Designing a nanobody against nuclear hormone receptor-like 1

This site on nuclear hormone receptor-like 1, from Rhabditida, poses a mixed chemical problem. Charged side chains sit among small nonpolar patches around the end of a helix, so a binder has to cover the greasy surface while giving any polar groups it buries a substitute for water. The structures and binding outcomes here all come from computation, with nothing measured.

Target sequence: MPSYMEDGQVCVVCGDTATGLHYRAITCEGCKGFFRRTSQRHISYICKAEEKCEINKQTRNVCQRCRYLKCIEAGMSADLVLNEEERVQKTRTDQRKS

Starting nanobody: QVQLVESGGGVVQPGRSLRLSCAASGFISGYGGMGWYRQAPGKQRELVASIGLILGLTNYADSVKGRFTISRDNSKNTMYLQMNSLKPEDTAVYYCAKTLGVFVPEADYWGQGTQVTVSS

Modelled complex:
């Protein structure tokens, strides 16, 4: 558990063990990575039901549309993903020029 | 551009119920959440309950779980807080807010507040 995390905190998207504040919400690594990839690649998912699927640790990979909607509704920010990506690329460019 | 107007506050005895309403006017983004916050004299404003605008994801302060219920009527652009089993420590000004997300404490818009007083 990172030192800045309270013991027993859970991912607000799926309820798995949280690893930190990621893109403005307390999430697990799985939901962090899912949200990052979705945002970077501008992926659009389709729900095969009524966009009300339950998302928990056991079901989070069943409906990607509802997982993403829950990420957004919880407060995760695609802009923070893109700003992170831009910052990383600039750092690598600056290091190669030195 | 967005106005939030709370109603339903008042003075009640311990153990009684109140229902707060928050009517929104103007455009409300379909992203993020709405919530109820409260502030007692001399204390910091605290989250009471929030609800998501897409799936209806809810979040409650521990002090109100099981007693308060947040809900939303999408057809009327109105959010509600049903407050049951009220206690003197629930006394506060209650604010409606439009938030950036159910678990994000920052809000874009705030209402003016409605007073709730629980006393004998």
């Amino acid at each position: 558990m990172p030192s800045y995390m309270e013991d027993g905190q859970v991912c607000v998207v799926c309820g798995d063990t949280a690893t930190g504040l990621h893109y403005r919400a307390i999430t697990c690594e799985g939901c962090k990575g899912f949200f990052r990839r979705t945002s970077q690649r501008h992926i659009s998912y389709i729900c095969k039901a009524e966009e009300k699927c339950e998302i928990n640790k056991q079901t989070r990979n069943v409906c990607q549309r509802c997982r993403y909607l829950k990420c957004i509704e919880a407060g995760m920010s695609a802009d923070l993903v893109l700003n992170e990506e831009e910052r990383v690329q600039k750092t690598r460019t600056d290091q190669r020029k030195s | 551009q967005v106005q939030l107007v709370e109603s339903g506050g008042g003075v009640v005895q311990p153990g009684r119920s109140l229902r707060l309403s928050c009517a929104a006017s103007g455009f409300i983004s379909g992203y993020g959440g709405m919530g109820w916050y409260r502030q007692a004299p001399g204390k910091q404003r605290e989250l009471v309950a929030s609800i998501g605008l897409i799936l209806g994801l809810t979040n409650y302060a521990d002090s109100v779980k099981g007693r308060f219920t947040i809900s939303r009527d999408n057809s009327k652009n109105t959010m509600y807080l049903q407050m049951n089993s009220l206690k003197p420590e629930d006394t506060a000004v209650y604010y409606c807010a439009k938030t950036l997300g159910v678990f994000v404490p920052e809000a874009d818009y705030w209402g003016q507040g409605t007073q709730v007083t629980v006393s004998s």

Numbering is sequential along each chain, with no antibody scheme, and all mutations are in the nanobody. Initially, the backbone of CDR2 residues 53 to 56 hydrogen-bonds to target E73, while I54, L55 and L57 lie against the helix. In CDR3, L100, V102, F103 and V104 cover the helix end and nearby loops, and CDR1 residue Y31 touches target I72. Each mutant is made from and compared with the baseline, the best design so far.

The first mutant, L57Y with F103I, is predicted to diminish binding sharply. In the baseline, L57 rests on target K70, E73 and A74, and F103 on target V12 and A74. The mutant has no reliable bound arrangement, so the bulkier tyrosine, the lost phenyl ring or both could be responsible.

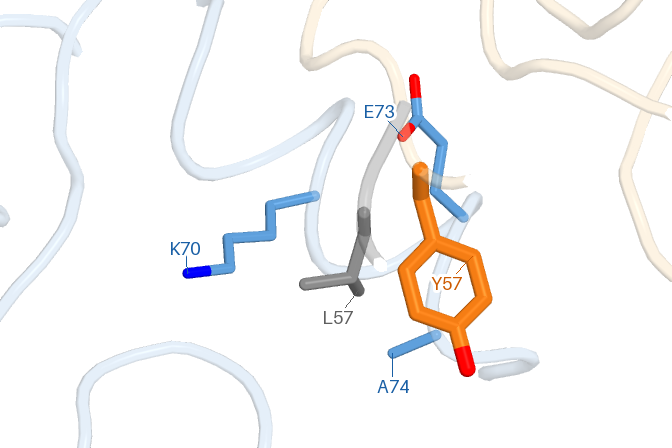
L57Y beside target K70, E73 and A74, with the old side chain gray, the new one orange and target residues blue. Here and below, any dashes link polar atoms that lie close in one sampled model; the text counts only contacts that most of the models share.

Combining L57V, V102I and F103S gives much lower predicted affinity. V102 normally pairs its backbone with target E73 and A74, but this mutant cannot be placed with confidence. Shrinking both L57 and F103 plausibly removes too much nonpolar cover around target A74.

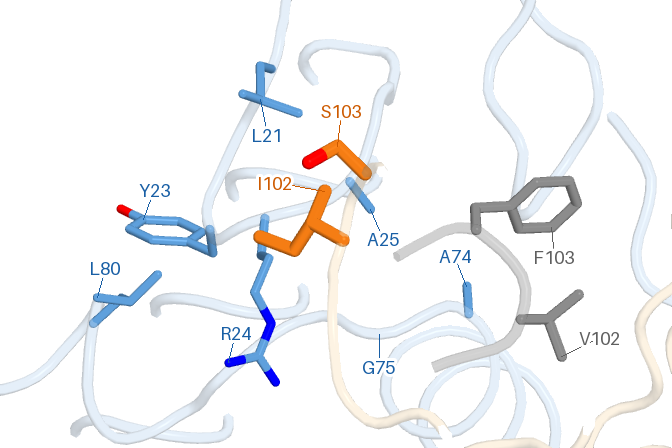
V102I and F103S laid onto the baseline pose, near target R24, A25, A74 and G75.

F103M alone underperforms badly in silico. With no trustworthy complex there are no new contacts to inspect, but greasiness appears insufficient here. A flexible methionine probably cannot reproduce the fit of a flat ring against target V12 and A74.

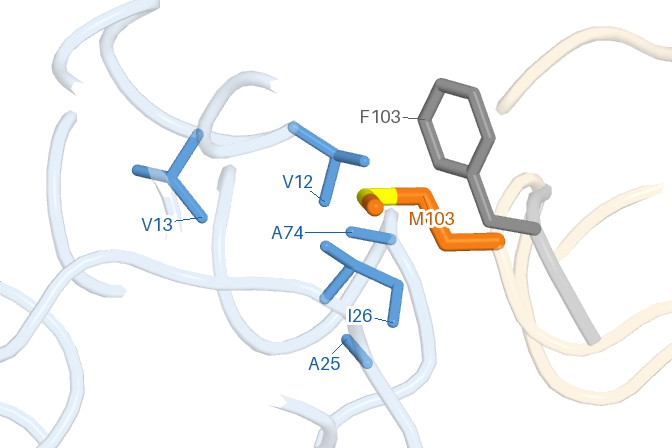
F103M overlaid on the baseline pose, among target V12, A25, I26 and A74.

With G56P and L100V, predicted affinity is far lower, and the binding mode becomes uncertain. Proline lacks the backbone NH that G56 likely offers to target E73, while valine has less reach than L100 toward target R24. Either could explain the loss.

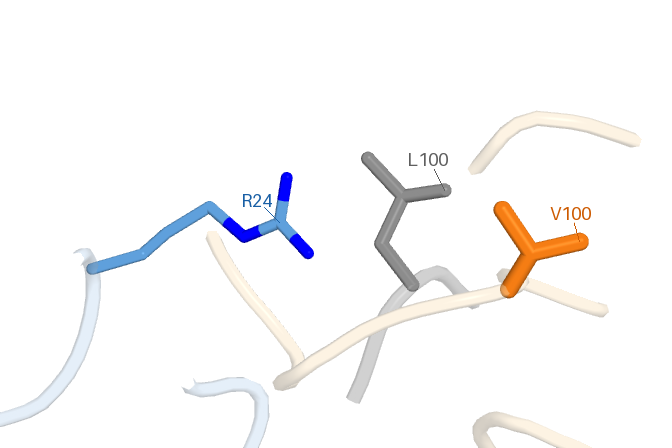
L100V superimposed on the baseline pose beside target R24.

L55E, L57I and V102W together are predicted to diminish binding greatly, leaving no convincing complex. L55 lies across target L69, K70 and E73, so glutamate would put a negative charge near another carboxylate. The altered branching at 57 and the bulk at 102 may add to the trouble.

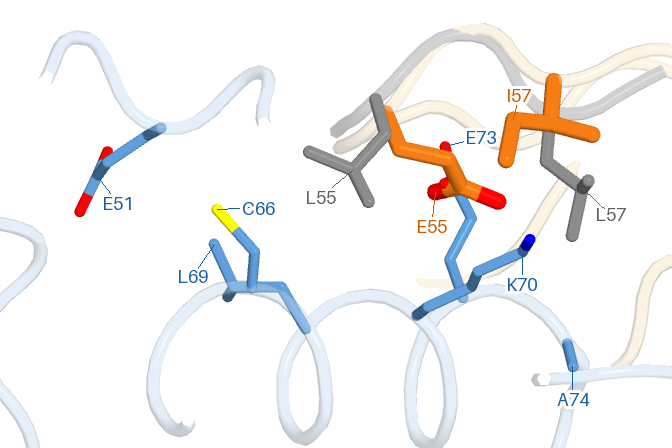
L55E and L57I on the baseline pose, with target L69, K70, E73 and A74.

The V102R and V104L mutant underperforms by a wide margin in silico. The original valines sit against target E73 and against target R24 and G75, respectively. Longer side chains may crowd this stretch of CDR3, though the model is too uncertain to show it.

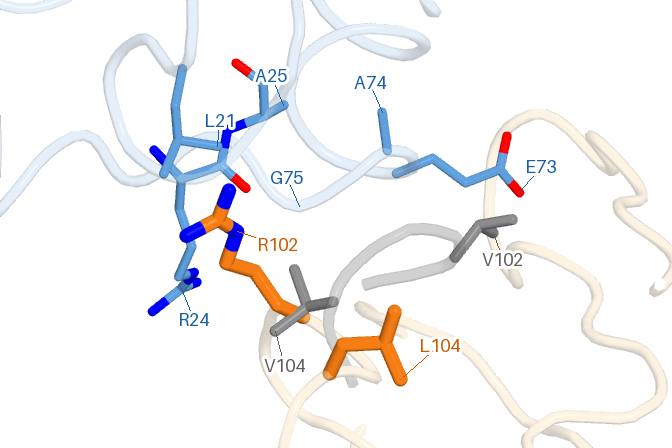
V102R and V104L laid onto the baseline pose, near target R24, E73, A74 and G75.

D108E is predicted to boost binding and is carried forward. This CDR3 position makes no persistent target contact with either side chain. The mutation keeps the charge and adds a methylene group, and the contacts do not explain the gain.

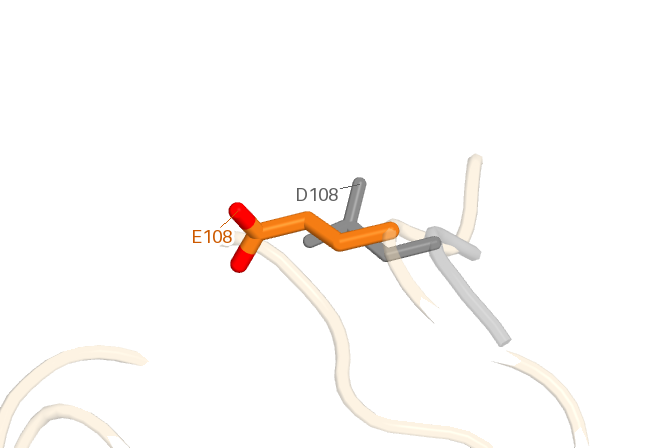
D108E, with no target residue near enough to draw.

Adding Y31T and L55I gives higher predicted affinity, and both join the baseline. T31 gives up the tyrosine's contact with target I72, while I55 keeps the leucine's packing partners and its backbone bond to target E73. Elsewhere, I54 leaves target L69, and V102 loses its backbone bond to target A74. These losses offer no obvious reason for the improvement, and neither mutation can be credited alone.

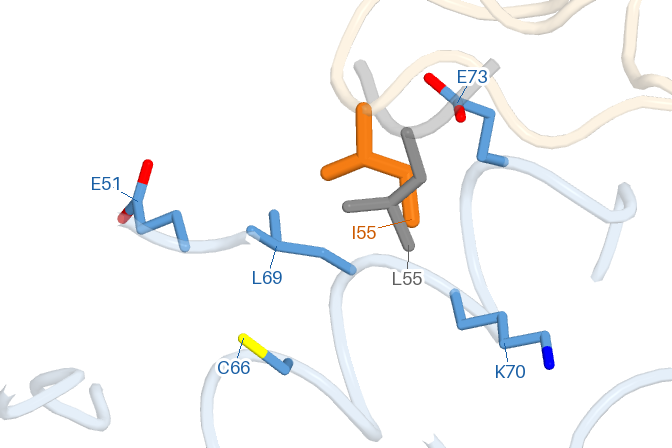
L55I among target E51, C66, L69, K70 and E73.

Predicted affinity drops steeply with G32K, L57T and V102H, and no dependable bound structure emerges. G32, in CDR1, only grazes target E73, and lysine may not fit in its place. The other mutations put more polar side chains where L57 and V102 flank that same glutamate.

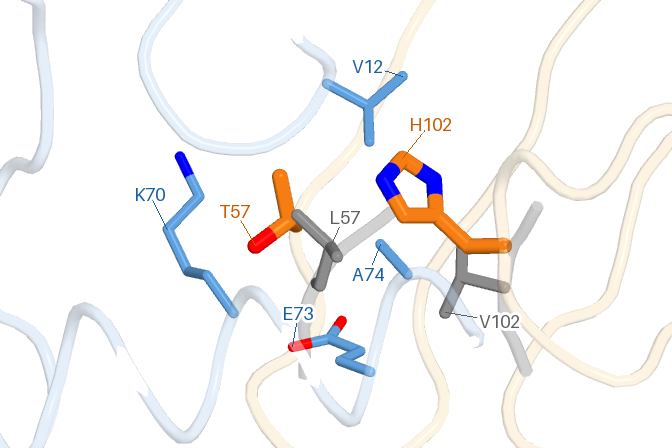
L57T and V102H with target V12, K70, E73 and A74.

L57V by itself underperforms in silico. Valine still touches target K70 and E73 and keeps a backbone hydrogen bond to the latter, but it no longer reaches target A74. Leucine's extra length seems useful for covering that small nonpolar patch.

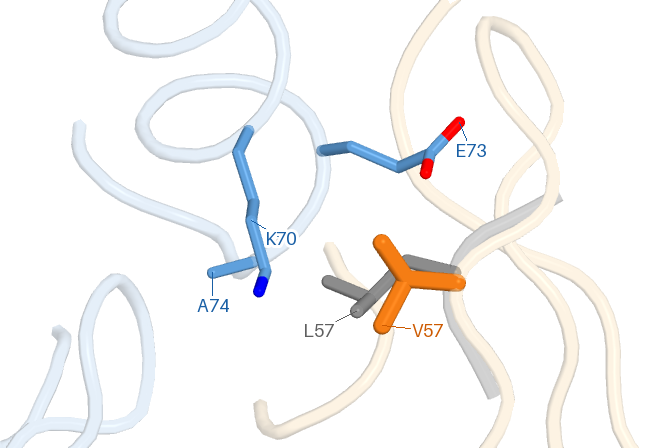
L57V next to target K70, E73 and A74.

Pairing I54E with L100I is predicted to diminish binding severely. E54 keeps its backbone bond to target E73 and gains contact with target L69, but L53 loses its own bond to that glutamate. I100 merely brushes target R24, where leucine sat firmly. Extra negative charge near target E73 and looser CDR3 packing are both plausible causes.

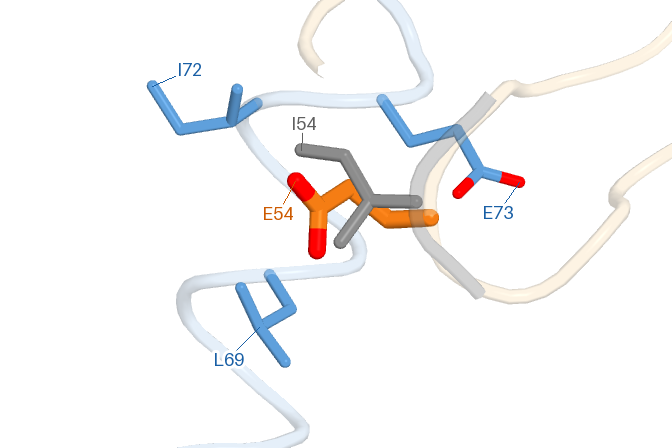
I54E near target L69, I72 and E73.

The mutant carrying I54R, I55L and T99N outperforms the baseline in silico and replaces it. R54 forms a salt bridge with target E51 and lies along target L69, retaining its backbone bond to target E73. Arginine's long hydrocarbon stem and charged tip seem to suit this spot, despite the positive target R65 nearby. The restored L55 keeps the same contacts, N99 in CDR3 has no lasting contact, just like T99, and V102 regains its backbone bond to target A74. This mutant alone cannot apportion the credit.

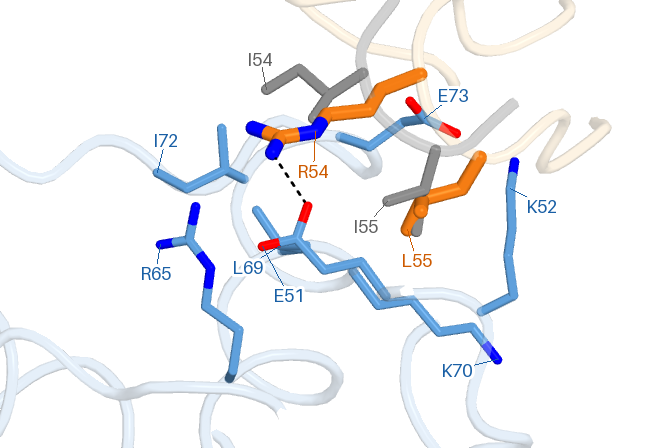
I55L and I54R with target E51, R65, L69, K70 and E73.

For R54I with L57S, predicted affinity is much lower. The salt bridge to target E51 disappears, although I54 rests against target L69, I72 and E73. S57 adds a hydrogen bond to target E73 but sheds the leucine's packing, and V102 loses its bond to target A74. The new polar contact apparently cannot repay these losses.

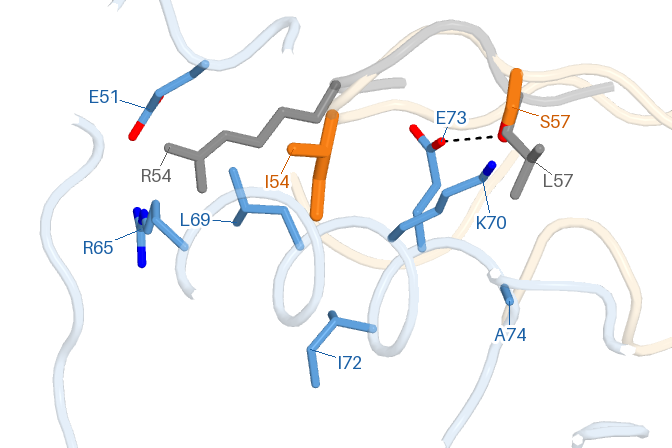
R54I and L57S with target E51, L69, K70, E73 and A74.

On its own, R54I is predicted to diminish binding. Isoleucine preserves the contact with target L69 and the backbone bond to target E73, so the salt bridge to target E51 is probably worth more than any repulsion from target R65. The milder loss here also suggests that L57S carries its own cost in the previous mutant.

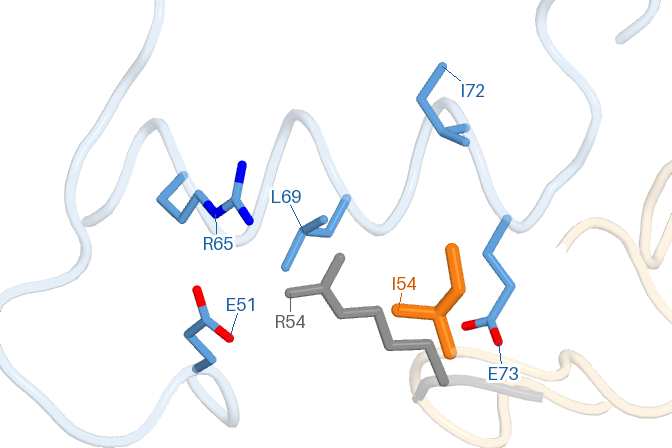
R54I among target E51, R65, L69, I72 and E73.

L53R, L100V and V102A together underperform heavily in silico, with no credible placement on the target. The smaller CDR3 residues may withdraw packing from target R24 and E73, and arginine at 53 could disturb the CDR2 backbone that holds the glutamate.

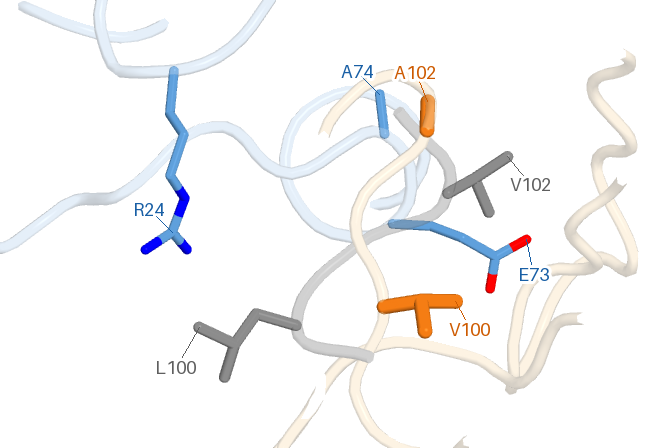
V102A and L100V overlaid on the baseline pose, near target R24, E73 and A74.

Predicted affinity is far lower with F103I alone. Isoleucine keeps the backbone bond to target A74 and still touches target V12, but its packing shifts from target A74 to A25. Over in CDR2, L53 loses its bond to target E73. As the methionine result also suggests, the ring's shape seems to matter, perhaps for seating both loops.

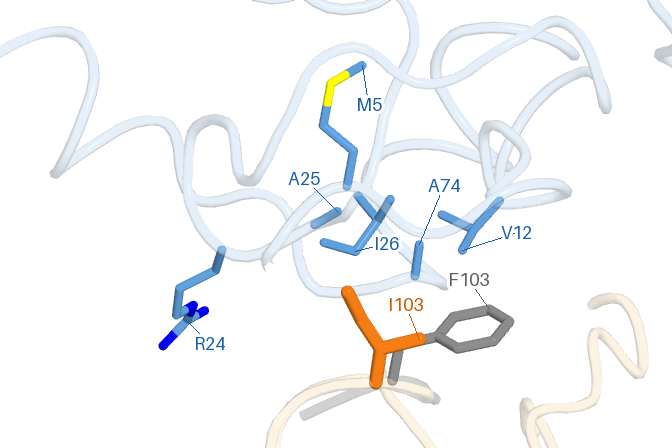
F103I surrounded by target M5, V12, A25, I26 and A74.

G101Y, F103S and V104Q are predicted to diminish binding drastically, and the complex cannot be modelled reliably. G101 skims target E73, A74 and G75, where tyrosine may lack room. The other mutations replace nonpolar contacts with polar side chains, and losing the F103 ring might be enough by itself.

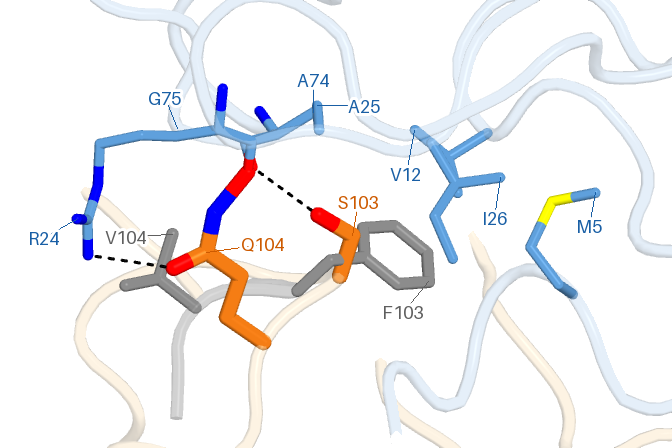
F103S and V104Q with target V12, R24, A74 and G75.

G52N plus L100E falls far below the baseline in silico. Glutamate might look like a partner for target R24, but no well-defined complex supports that pairing. L100 may serve better by covering the arginine's stem, or asparagine may crowd CDR2 where G52 lightly touches target E73.

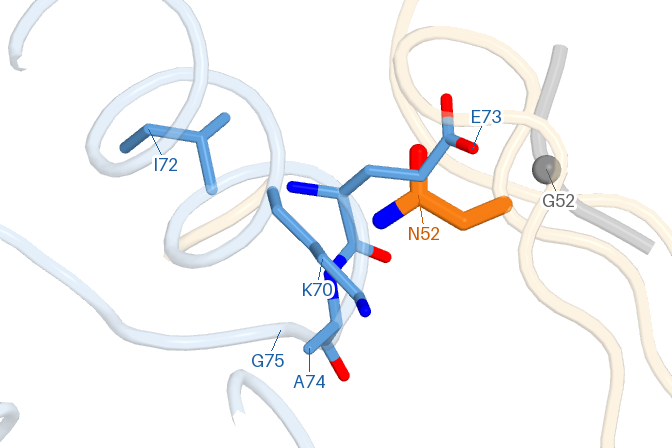
G52N superimposed on the baseline pose, near target K70, I72, E73 and A74.

With L55H, L100Y and V104S, predicted affinity is much lower. H55 reaches target K52 and C66 and stays on target L69 and K70, but holds target E73 only through its backbone. Y100 and S104 both lose target R24 and make only glancing contacts, and V102 loses its bond to target A74. R54 gains packing with target E51 and moves clear of target R65, which apparently cannot offset the loosened CDR3.

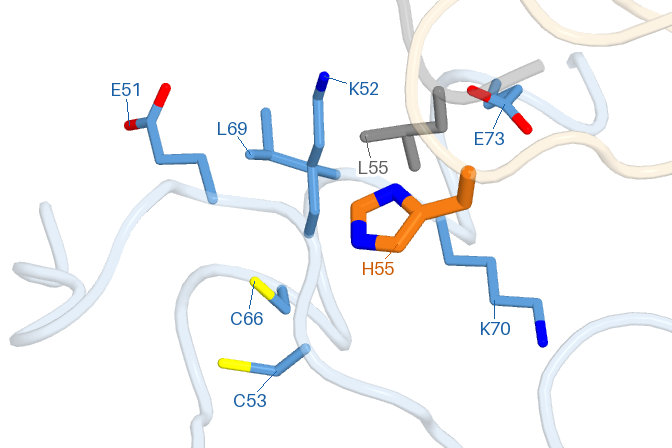
L55H among target K52, C66, L69, K70 and E73.

The best design overall carries Y31T, I54R, T99N and D108E, with position 55 back at leucine. Its modelled interface is confident, and its predicted affinity is far higher than that of the starting nanobody.

Final sequence: QVQLVESGGGVVQPGRSLRLSCAASGFISGTGGMGWYRQAPGKQRELVASIGLRLGLTNYADSVKGRFTISRDNSKNTMYLQMNSLKPEDTAVYYCAKNLGVFVPEAEYWGQGTQVTVSS

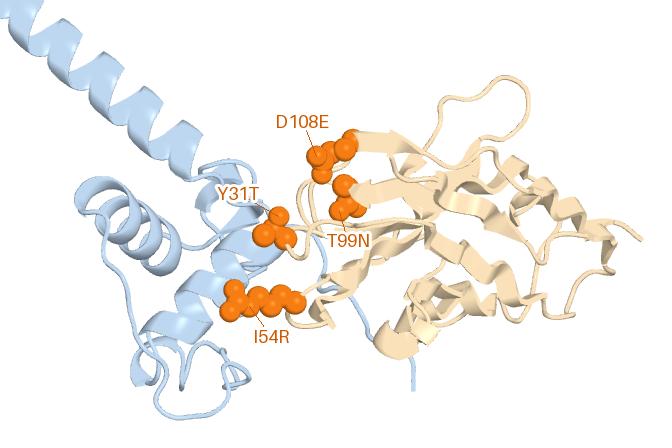
The final complex, with the target pale blue, the nanobody pale orange and side chains that differ from the start as orange spheres.

For this target, the predictions favor a CDR2 whose backbone, from 53 to 57, wraps target E73 in hydrogen bonds, together with a CDR3 whose backbone at 102 and 103 pairs with the helix end. Single mutations give the clearest side-chain preferences: phenylalanine at 103 against target V12 and A74, leucine at 57 to reach target A74, and arginine at 54 to bridge to target E51. Glutamate at 108 is also favored, for reasons the contacts do not reveal.

Evidence from combined mutations is less direct, but it supports leucine or isoleucine at 55, leucine at 100 and valine at 104 against target R24, valine at 102, and keeping the glycines at 32, 52, 56 and 101. The predictions argue against replacing the ring at 103 with a nonaromatic side chain, shortening 57, putting acidic residues at 54 or 55, and trading the nonpolar CDR3 contacts for polar ones.